# Tuning a minibinder against RteC

The starting design is a helical minibinder of 71 residues. Its target is RteC (tetracycline regulation of excision) from Flavobacteriaceae, possibly just one domain of it.

Target sequence: MDKINTLVDEYQIKIINFHQDNLNEIANLRLLINLSSEYLQLLRLSVRQRGFISESDEISFFKNLKPIVSGHLKYFSHVHTYLMNRPKVSISRQRKYIHLILDKFEAHKSSELEFVKYYRHKSTRYDHIYFVRGLNSIDITNNINHFIDPEFSTSHDDKVAKIMAYDLLVTYYKNELIKLKSQKRISSRHTPPLLTQTFSWTASKTDLVELMYAINATGAVQNGNIDLKVLAEICESLFNIKLGNFYKTYGEIKAREGARTKFLDSLRLSLIKKMDEDNN

Starting binder: MDYVERIREAVAGDPELREIFEILFKAAGNDPDNLFDVLFDAFFAPNDEKFIKRLLALEDILDEAREKQRR

Folding the sequences together gives this model.
């Protein structure tokens, strides 16, 4: 137990210096995930080499110590997936995505309400069942069970790790929502270096709407699976412009009595002219 | 080549990743649009660090295939 407590204390000291702003960087998350995995492996070796002096020590490890490390591993891994999968250009879509995630967490907690209550009230009545190895049935015929080490897991140690991860994630996402509110007011301040430049659209808004609809009609973006509203939001962000009711603008383009695609025709001719100039 | 075929080719040389992908794809209802939602949940299912590392490797493969689909 002394070596196990030392490992957990060392782990906690090493992660305490990472602030939430540091977590919004994929490289830092990868370091924290690797650190967490290293400490779980060190704990696994210690348990395999020494075992536990008593059932009380085994319960304390699986209920109170291992979940500190495995819970943070779940936390860091989840943030990693969030950063890789979140909407990248629309603050409104990012906020909606976070709310969907938070709703999902509440549903998960409700589905396991009896164990969550047991843990939150610090009950111990079933600890000898929940946090002792060898008392759970392991299905080795299919799915993920053969990725789980039965000498380093119990029936409920993972559930504690999940509760810890949910608590950390709720705090993380609340802070992300606060940052997104501030970022809406000072939107250029946290743009990546490639997006710190502002670009102005110097043709008409109607020309941009014509281009936007043409791109969407070709299916060139996401094999045609992109919502026109999303494409419009990208255009507005890229060119720092408000398109307004672009559905109405498209109706006006469609209703033209002359050339209906004046801007596209100009684009085609300008490119051909450039090609001709480059060859001469 | 479609998105799912790209993923299957990427995991073909790794039996463990192939097995994990097929488990997740079945959990997604054989619908590739649900793969990241199912992956998201999978990080909460096990507490084994080796499995988490496998999920991260699969996440990178899924993201890379998604980027190529956009091309």
């Amino acid at each position: 137990m002394d070596k196990i407590n030392t490992l957990v204390d060392e782990y906690q000291i090493k992660i305490i210096n990472f602030h939430q702003d540091n977590l919004n960087e994929i490289a830092n998350l990868r370091l924290l995930i690797n650190l967490s995995s290293e400490y779980l492996q060190l704990l696994r070796l210690s348990v395999r080499q020494r075992g536990f002096i008593s059932e009380s020590d085994e319960i304390s490890f699986f209920k109170n110590l291992k979940p500190i490390v495995s819970g943070h591993l779940k936390y860091f891994s989840h943030v990693h997936t969030y950063l890789m999968n979140r909407p990248k250009v629309s603050i409104s879509r990012q906020r909606k995505y976070i709310h969907l995630i938070l709703d999902k967490f509440e549903a998960h907690k409700s589905s396991e309400l009896e164990f969550v209550k047991y843990y939150r009230h610090k009950s111990t009545r079933y600890d000898h069942i929940y946090f002792v190895r060898g008392l759970n049935s392991i299905d080795i015929t299919n799915n993920i069970n053969h990725f789980i080490d039965p000498e380093f897991s119990t029936s409920h140690d993972d559930k504690v790790a999940k509760i810890m991860a949910y608590d950390l994630l709720v705090t993380y996402y609340k802070n992300e929502l606060i940052k997104l509110k501030s970022q809406k007011r000072i939107s250029s301040r946290h743009t990546p270096p490639l997006l710190t430049q502002t670009f102005s659209w110097t043709a008409s808004k109607t020309d941009l709407v014509e281009l936007m609809y043409a791109i969407n009609a070709t299916g060139a973006v996401q094999n045609g699976n992109i919502d026109l509203k999303v494409l419009a939001e990208i255009c507005e962000s890229l060119f720092n412009i408000k398109l307004g009711n672009f559905y109405k603008t498209y109706g006006e383009i469609k209703a033209r009595e002359g050339a209906r695609t004046k801007f596209l025709d100009s684009l085609r001719l300008s490119l051909i002219k450039k090609m001709d100039e480059d060859n001469n | 080549m479609d998105y799912v075929e790209r993923i299957r080719e990427a995991v073909a040389g790794d039996p463990e990743l192939r097995e994990i992908f097929e488990i997740l794809f079945k959990a997604a209802g054989n619908d590739p649009d649900n793969l990241f939602d199912v992956l998201f949940d999978a990080f909460f299912a096990p507490n084994d660090e080796k499995f988490i590392k496998r999920l991260l490797a699969l996440e990178d493969i899924l993201d890379e295939a998604r980027e190529k689909q956009r091309r």

The binder's third and fourth helices lie against the target's helices, with greasy side chains in the middle and salt bridges around them. Its second helix rests on a target loop near F147.

All structures and mutation effects here come from computer prediction, not measurement. Each design is made from the working design, the best so far, and its mutations carry forward only if it does better.

## F to L at position 40, L to V at position 56

Binder F40 packs against target H78 and T81, and binder L56 against target I33 and H80. Does shrinking both give a firmer predicted hold?

Result: No, far less firm. No reliable pose emerges. Lost packing is a plausible cause, but neither mutation can be singled out.

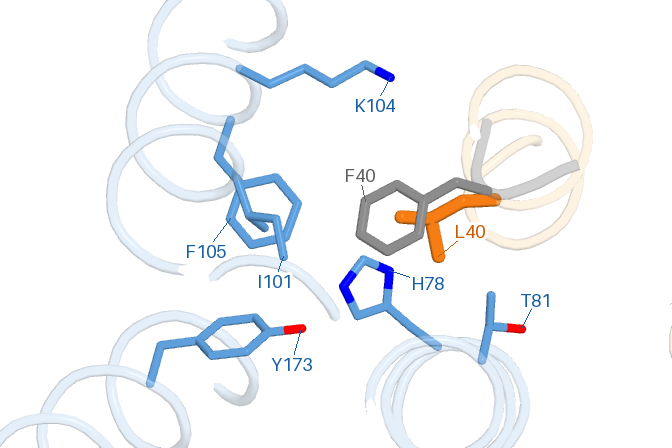
F to L at position 40, overlaid on the earlier pose near target H78 and T81, with the old side chain gray, the new orange and target residues blue. These views use one predicted model apiece and draw its polar contacts as dashes; the text goes by what most predictions agree on, which may be fewer bonds.

## F to I at position 43, D to E at position 60

Binder F43 rests on target S77, while binder D60 forms a salt bridge with target R30. Do these mutations improve or spoil predicted binding?

Result: They spoil it badly, leaving no trustworthy pose. Glutamate keeps the charge but reaches farther, which might upset the bridge, though the pair cannot be separated here.

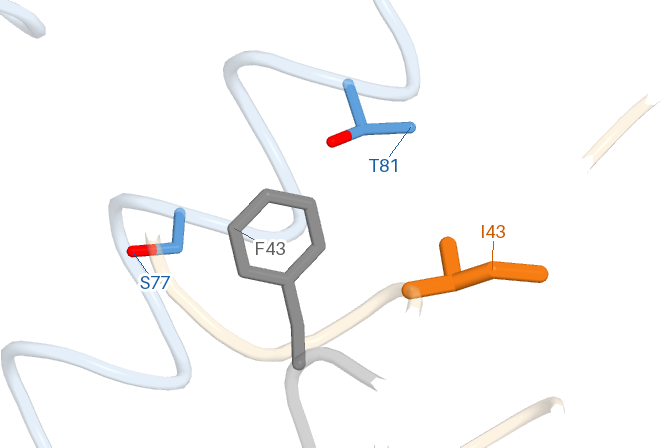
F to I at position 43, beside target S77 and T81.

## F to L at position 40, D to H at position 63

Binder F40 sits on target H78 and T81, and binder D63 on target M84. How does predicted binding shift, if at all?

Result: It shifts upward, and this becomes the working design. L40 keeps both partners and adds target Y82, H63 stays on M84, and binder D37 gains a hydrogen bond to target Y97. Either mutation could be responsible. Since leucine is tolerated at 40, suspicion for the first design falls on valine at 56.

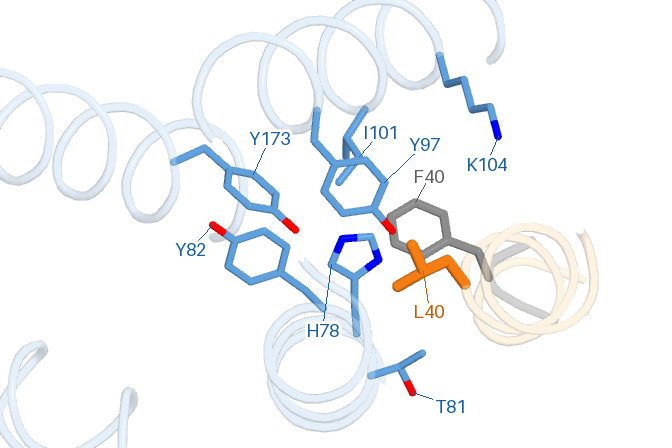
F to L at position 40, among target H78, T81 and Y82.

## L to D at position 40, P to Y at position 46

Binder L40 covers target H78, T81 and Y82, while binder P46 only grazes the target's loops. Is the modelled hold firmer?

Result: No, less firm. Y46 packs on target I144 and I148. D40 hydrogen-bonds to H78 but abandons T81 and Y82, suggesting that a short, charged side chain fills this site poorly.

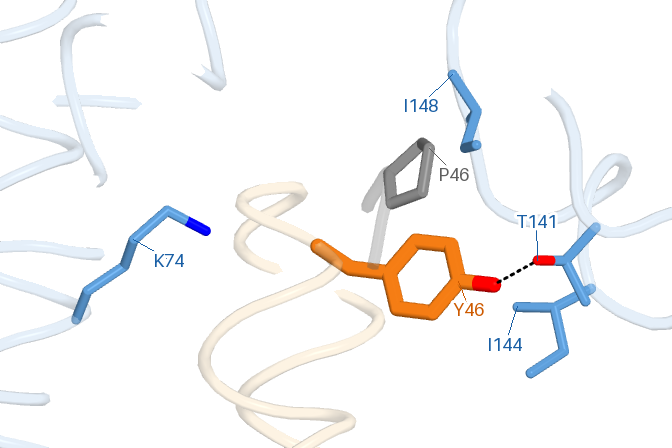
P to Y at position 46 near target K74, I144 and I148, with the old binder overlaid on the new pose.

## L to Q at position 40, D to Y at position 41

Binder L40 lies against target H78, T81 and Y82, and binder D41 pairs with target K104. Does this help or harm predicted binding?

Result: It harms it. Q40 hydrogen-bonds to target Y97 but loses Y82, and Y41 trades the salt bridge for packing on target H108. The missing charge pair and the more polar position 40 are both plausible costs.

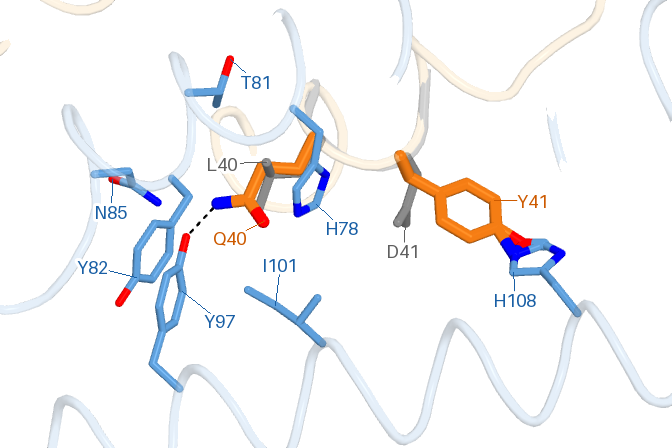
L to Q at position 40 and D to Y at position 41, near target H78, Y97 and H108.

## P to E at position 46, D to Y at position 60

Binder P46 makes little contact, whereas binder D60 is bridged to target R30. Which way does computed binding move?

Result: Sharply downward. E46 reaches target N145, but Y60 finds no stable partner. Losing the bridge is a likely cause, although removing proline may also loosen the binder's loop.

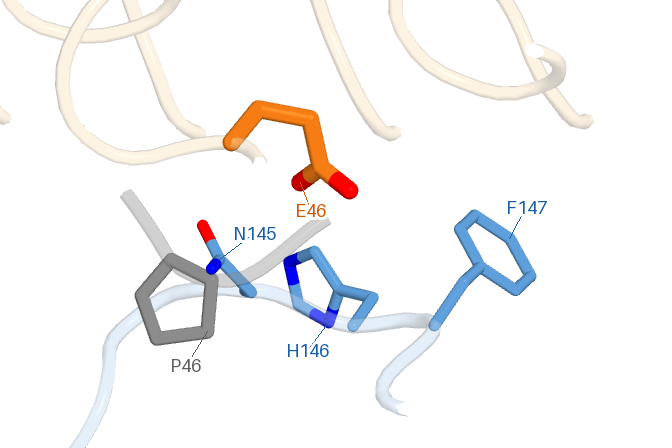
P to E at position 46 near target N145, H146 and F147, with the old binder overlaid on the new pose.

## D to E at position 48, E to R at position 49

Binder D48 and E49 both form salt bridges with target R44, and E49 also packs on target S37, L40 and Q41. Is a tighter grip predicted?

Result: No, a much looser one, in a shifted pose. E48 hardly reaches R44, and R49 keeps only S37. Both bridges are gone, and the new arginine probably repels the target's.

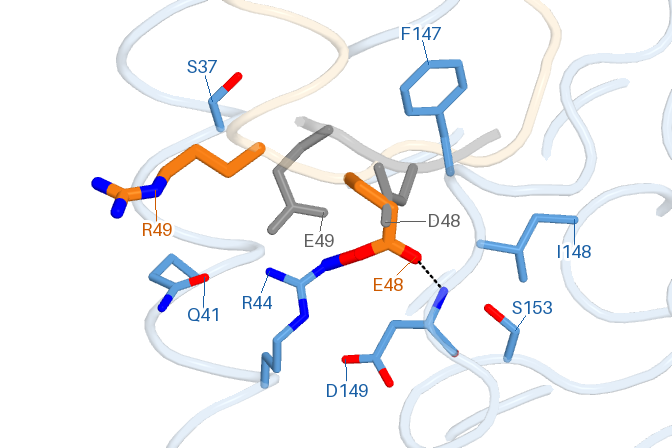
D to E at position 48 and E to R at position 49, near target S37, Q41 and R44.

## I to P at position 20, F to Y at position 44

Binder I20 touches target F147. Binder F44 fills a pocket of target K74, H78, K162, A165, Y166 and L169. Does modelled binding improve or suffer?

Result: It suffers greatly. P20 loses its contact, and Y44 keeps only K162 from that pocket while picking up target F105. Proline may disrupt the second helix, and tyrosine's hydroxyl may fit the pocket badly.

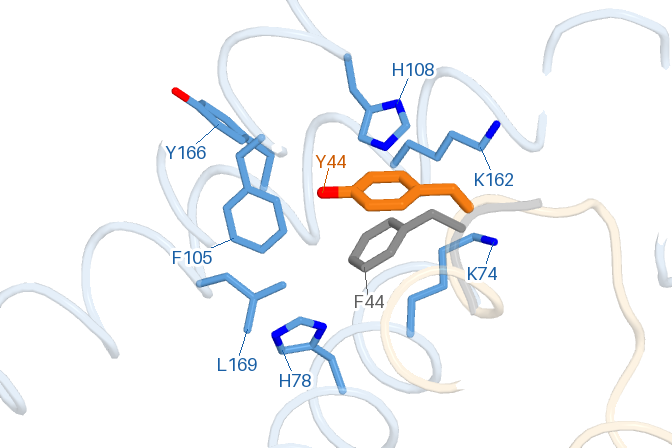
F to Y at position 44, near target F105, K162 and Y166.

## L to I at position 39, I to N at position 52

Binder L39 packs on target T81, and binder I52 on target L73. How does predicted binding respond?

Result: It shifts downward. I39 barely reaches T81, while N52 stays on L73 and hydrogen-bonds to target S77. That bond apparently cannot make up for poorer greasy packing at one or both positions.

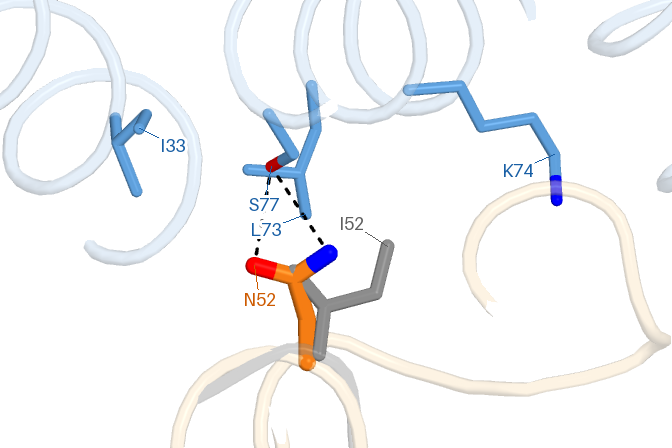
I to N at position 52, beside target L73 and S77.

## E to R at position 59

Binder E59 hydrogen-bonds to target H80 and T81. Does arginine give a firmer computed hold?

Result: No, a far weaker one, with no dependable pose. This mutation acts alone, and the likely reason is that a long, positive side chain cannot replace glutamate as a hydrogen-bond acceptor.

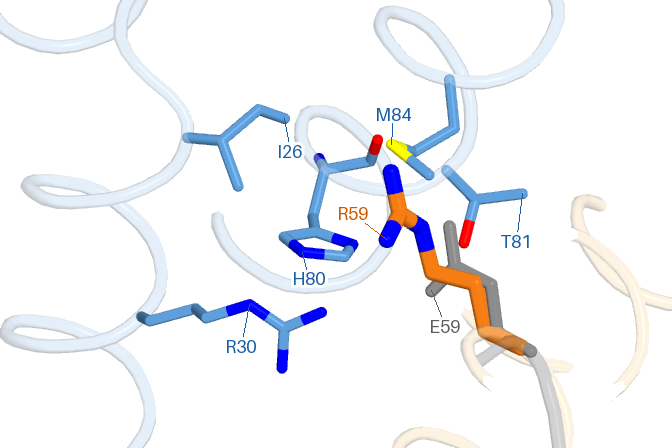
E to R at position 59, overlaid on the earlier pose near target R30, H80 and T81.

## E to N at position 49, E to W at position 59

Binder E49 bridges to target R44, and binder E59 bonds to target H80 and T81. Is predicted binding improved or spoiled?

Result: Badly spoiled. N49 makes only a hydrogen bond to R44. W59 packs on H80, T81 and target M84 but loses the bond to H80. Extra bulk seems a poor substitute for these acidic groups.

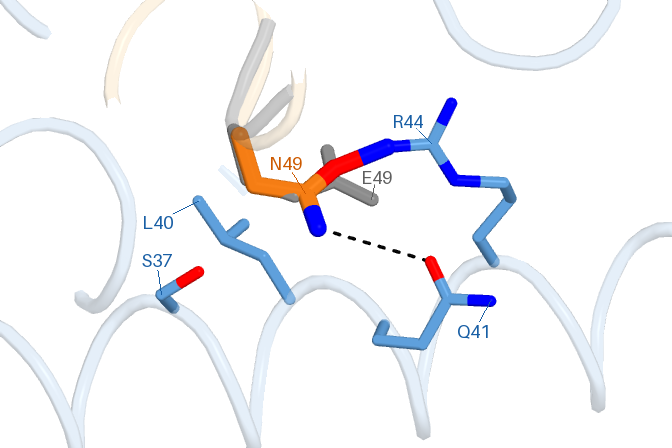
E to N at position 49 near target S37 and R44, with the old binder overlaid on the new pose.

## I to P at position 52

Binder I52, in the fourth helix, leans on target L73. Where does proline take modelled binding?

Result: Downward. P52 still touches L73, but binder F43, F44 and N47 lose contacts. Proline offers less greasy surface and may distort the helix.

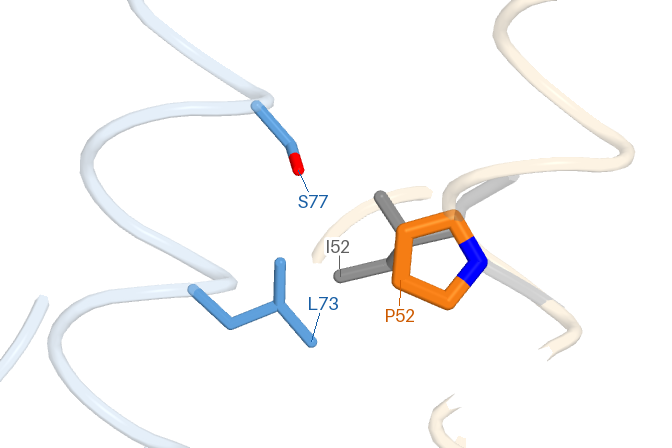
I to P at position 52 near target L73 and S77, with the old binder overlaid on the new pose.

## F to M at position 44

Binder F44 occupies the pocket running from target K74 and H78 to Y166 and L169. Is methionine predicted to hold more firmly?

Result: Yes, more firmly, and it joins the working design. M44 keeps the pocket contacts except L169. The contacts alone don't explain the gain, but a flexible, nonpolar chain may settle in more easily than a rigid ring.

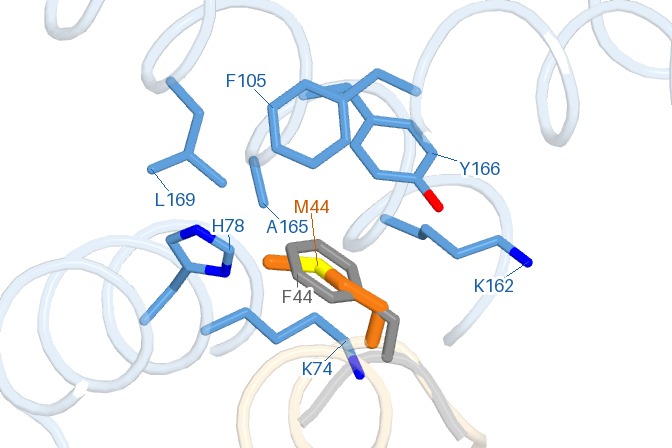
F to M at position 44, among target K74, H78, K162 and Y166.

## L to V at position 39, N to Q at position 47

Binder L39 rests on target T81, while binder N47 brushes target K74, I148 and D158. Does computed binding gain or lose?

Result: It loses. Both new residues keep much the same contacts, so the cause is unclear. Valine, like isoleucine earlier, branches near the backbone and may suit the helix less than leucine.

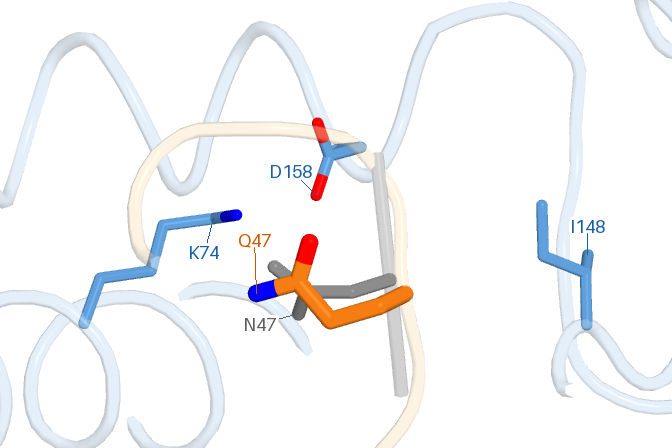
N to Q at position 47, near target K74, I148 and D158.

## I to Q at position 23, F to I at position 43

Binder I23 skims target N143 and I144. Binder F43 packs on target S77, with a backbone hydrogen bond to target K74. How does predicted binding shift?

Result: Upward, and both mutations enter the working design. Q23 packs on I144 and bonds to the backbone of target N145, while I43 packs on K74, S77 and target H78. The second helix gives up contacts with target F147 for new ones at N143 and I144. Either mutation may drive the gain. Isoleucine's fit here casts doubt on glutamate at 60 in the second design, though the background differs.

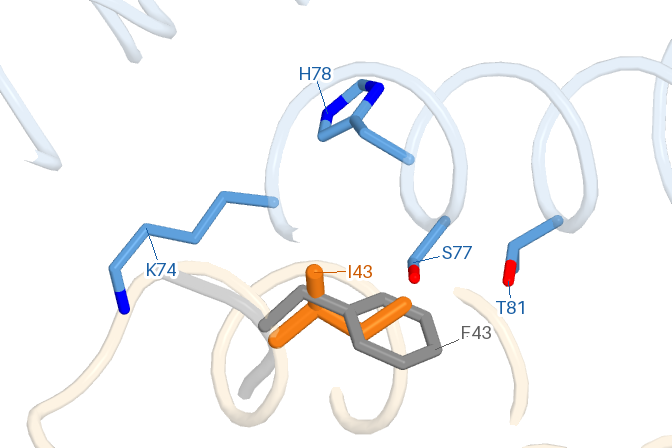
F to I at position 43, against target K74, S77 and H78.

## F to Y at position 36

Binder F36 packs on target N85. Does an added hydroxyl tighten the modelled grip?

Result: No, it loosens greatly. The pose moves, and Y36 leaves N85 and only grazes target T81. There may be no room or partner for the hydroxyl in the original arrangement.

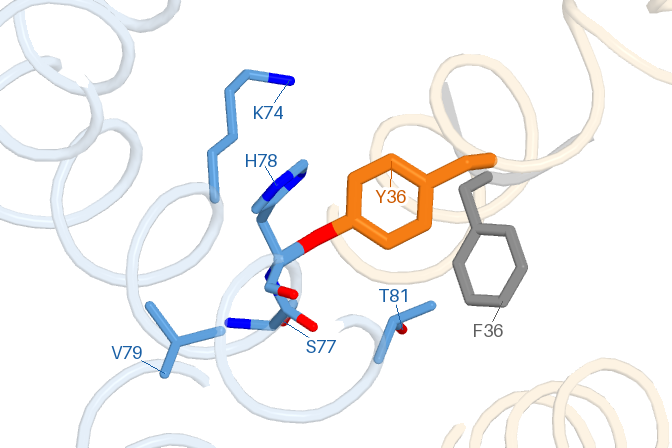
F to Y at position 36 near target S77, H78 and T81, with the old binder overlaid on the new pose.

## A to D at position 45

Binder A45, in a loop, touches target N142 and bonds through its backbone to target K74. Does aspartate improve or spoil predicted binding?

Result: It seems to do neither, so the working design keeps alanine. D45 retains both contacts, perhaps because neither depends much on the side chain.

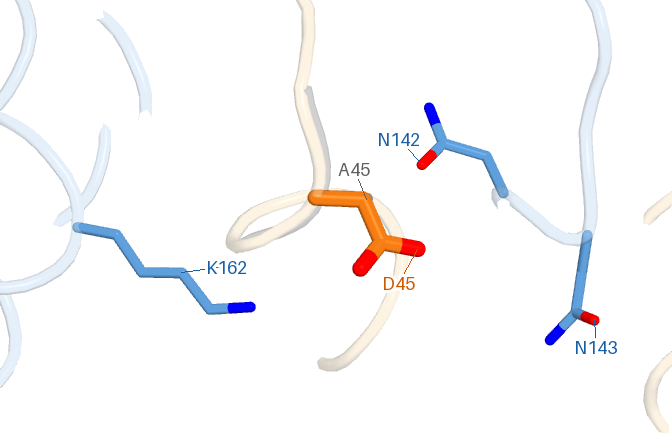
A to D at position 45, near target N142, N143 and K162.

## The final design

Final binder: MDYVERIREAVAGDPELREIFEQLFKAAGNDPDNLFDVLLDAIMAPNDEKFIKRLLALEDILHEAREKQRR

The best design carries I to Q at position 23, F to L at 40, F to I at 43, F to M at 44 and D to H at 63. It is predicted to bind far better than the start, with a confidently modelled interface.

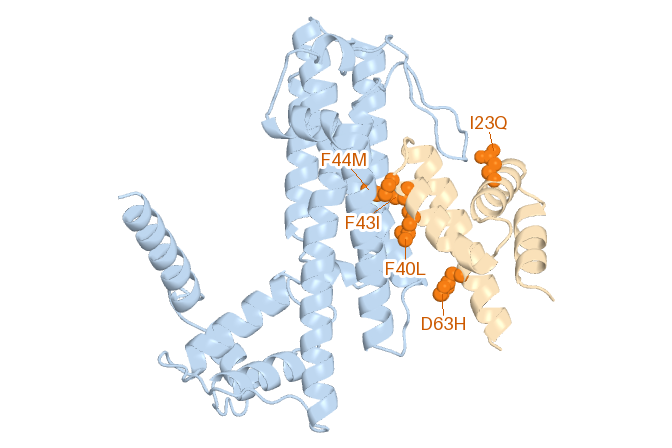
The final complex, with the target pale blue, the binder pale orange and mutated side chains as orange spheres.

## What RteC wants from a binder

The predictions favor a nonpolar core on the target helix running from L73 to N85: binder F36, L39, L40, I43 and I52, with flexible M44 in the pocket by target Y166 and L56 against target I33.

Around that core they favor acids: binder E59 at target H80 and T81, E49 at target R44, D60 at target R30 and D41 at target K104. Binder Q23 against the target's loop and H63 on target M84 also belong to the favored set, though neither is tested alone.

The clearest things to avoid are arginine at binder position 59, tyrosine at 36 and proline at 52. Paired mutations also argue, less directly, against polar residues at 40 and 52, tyrosine at 44, shortening L56 and disturbing the salt bridges.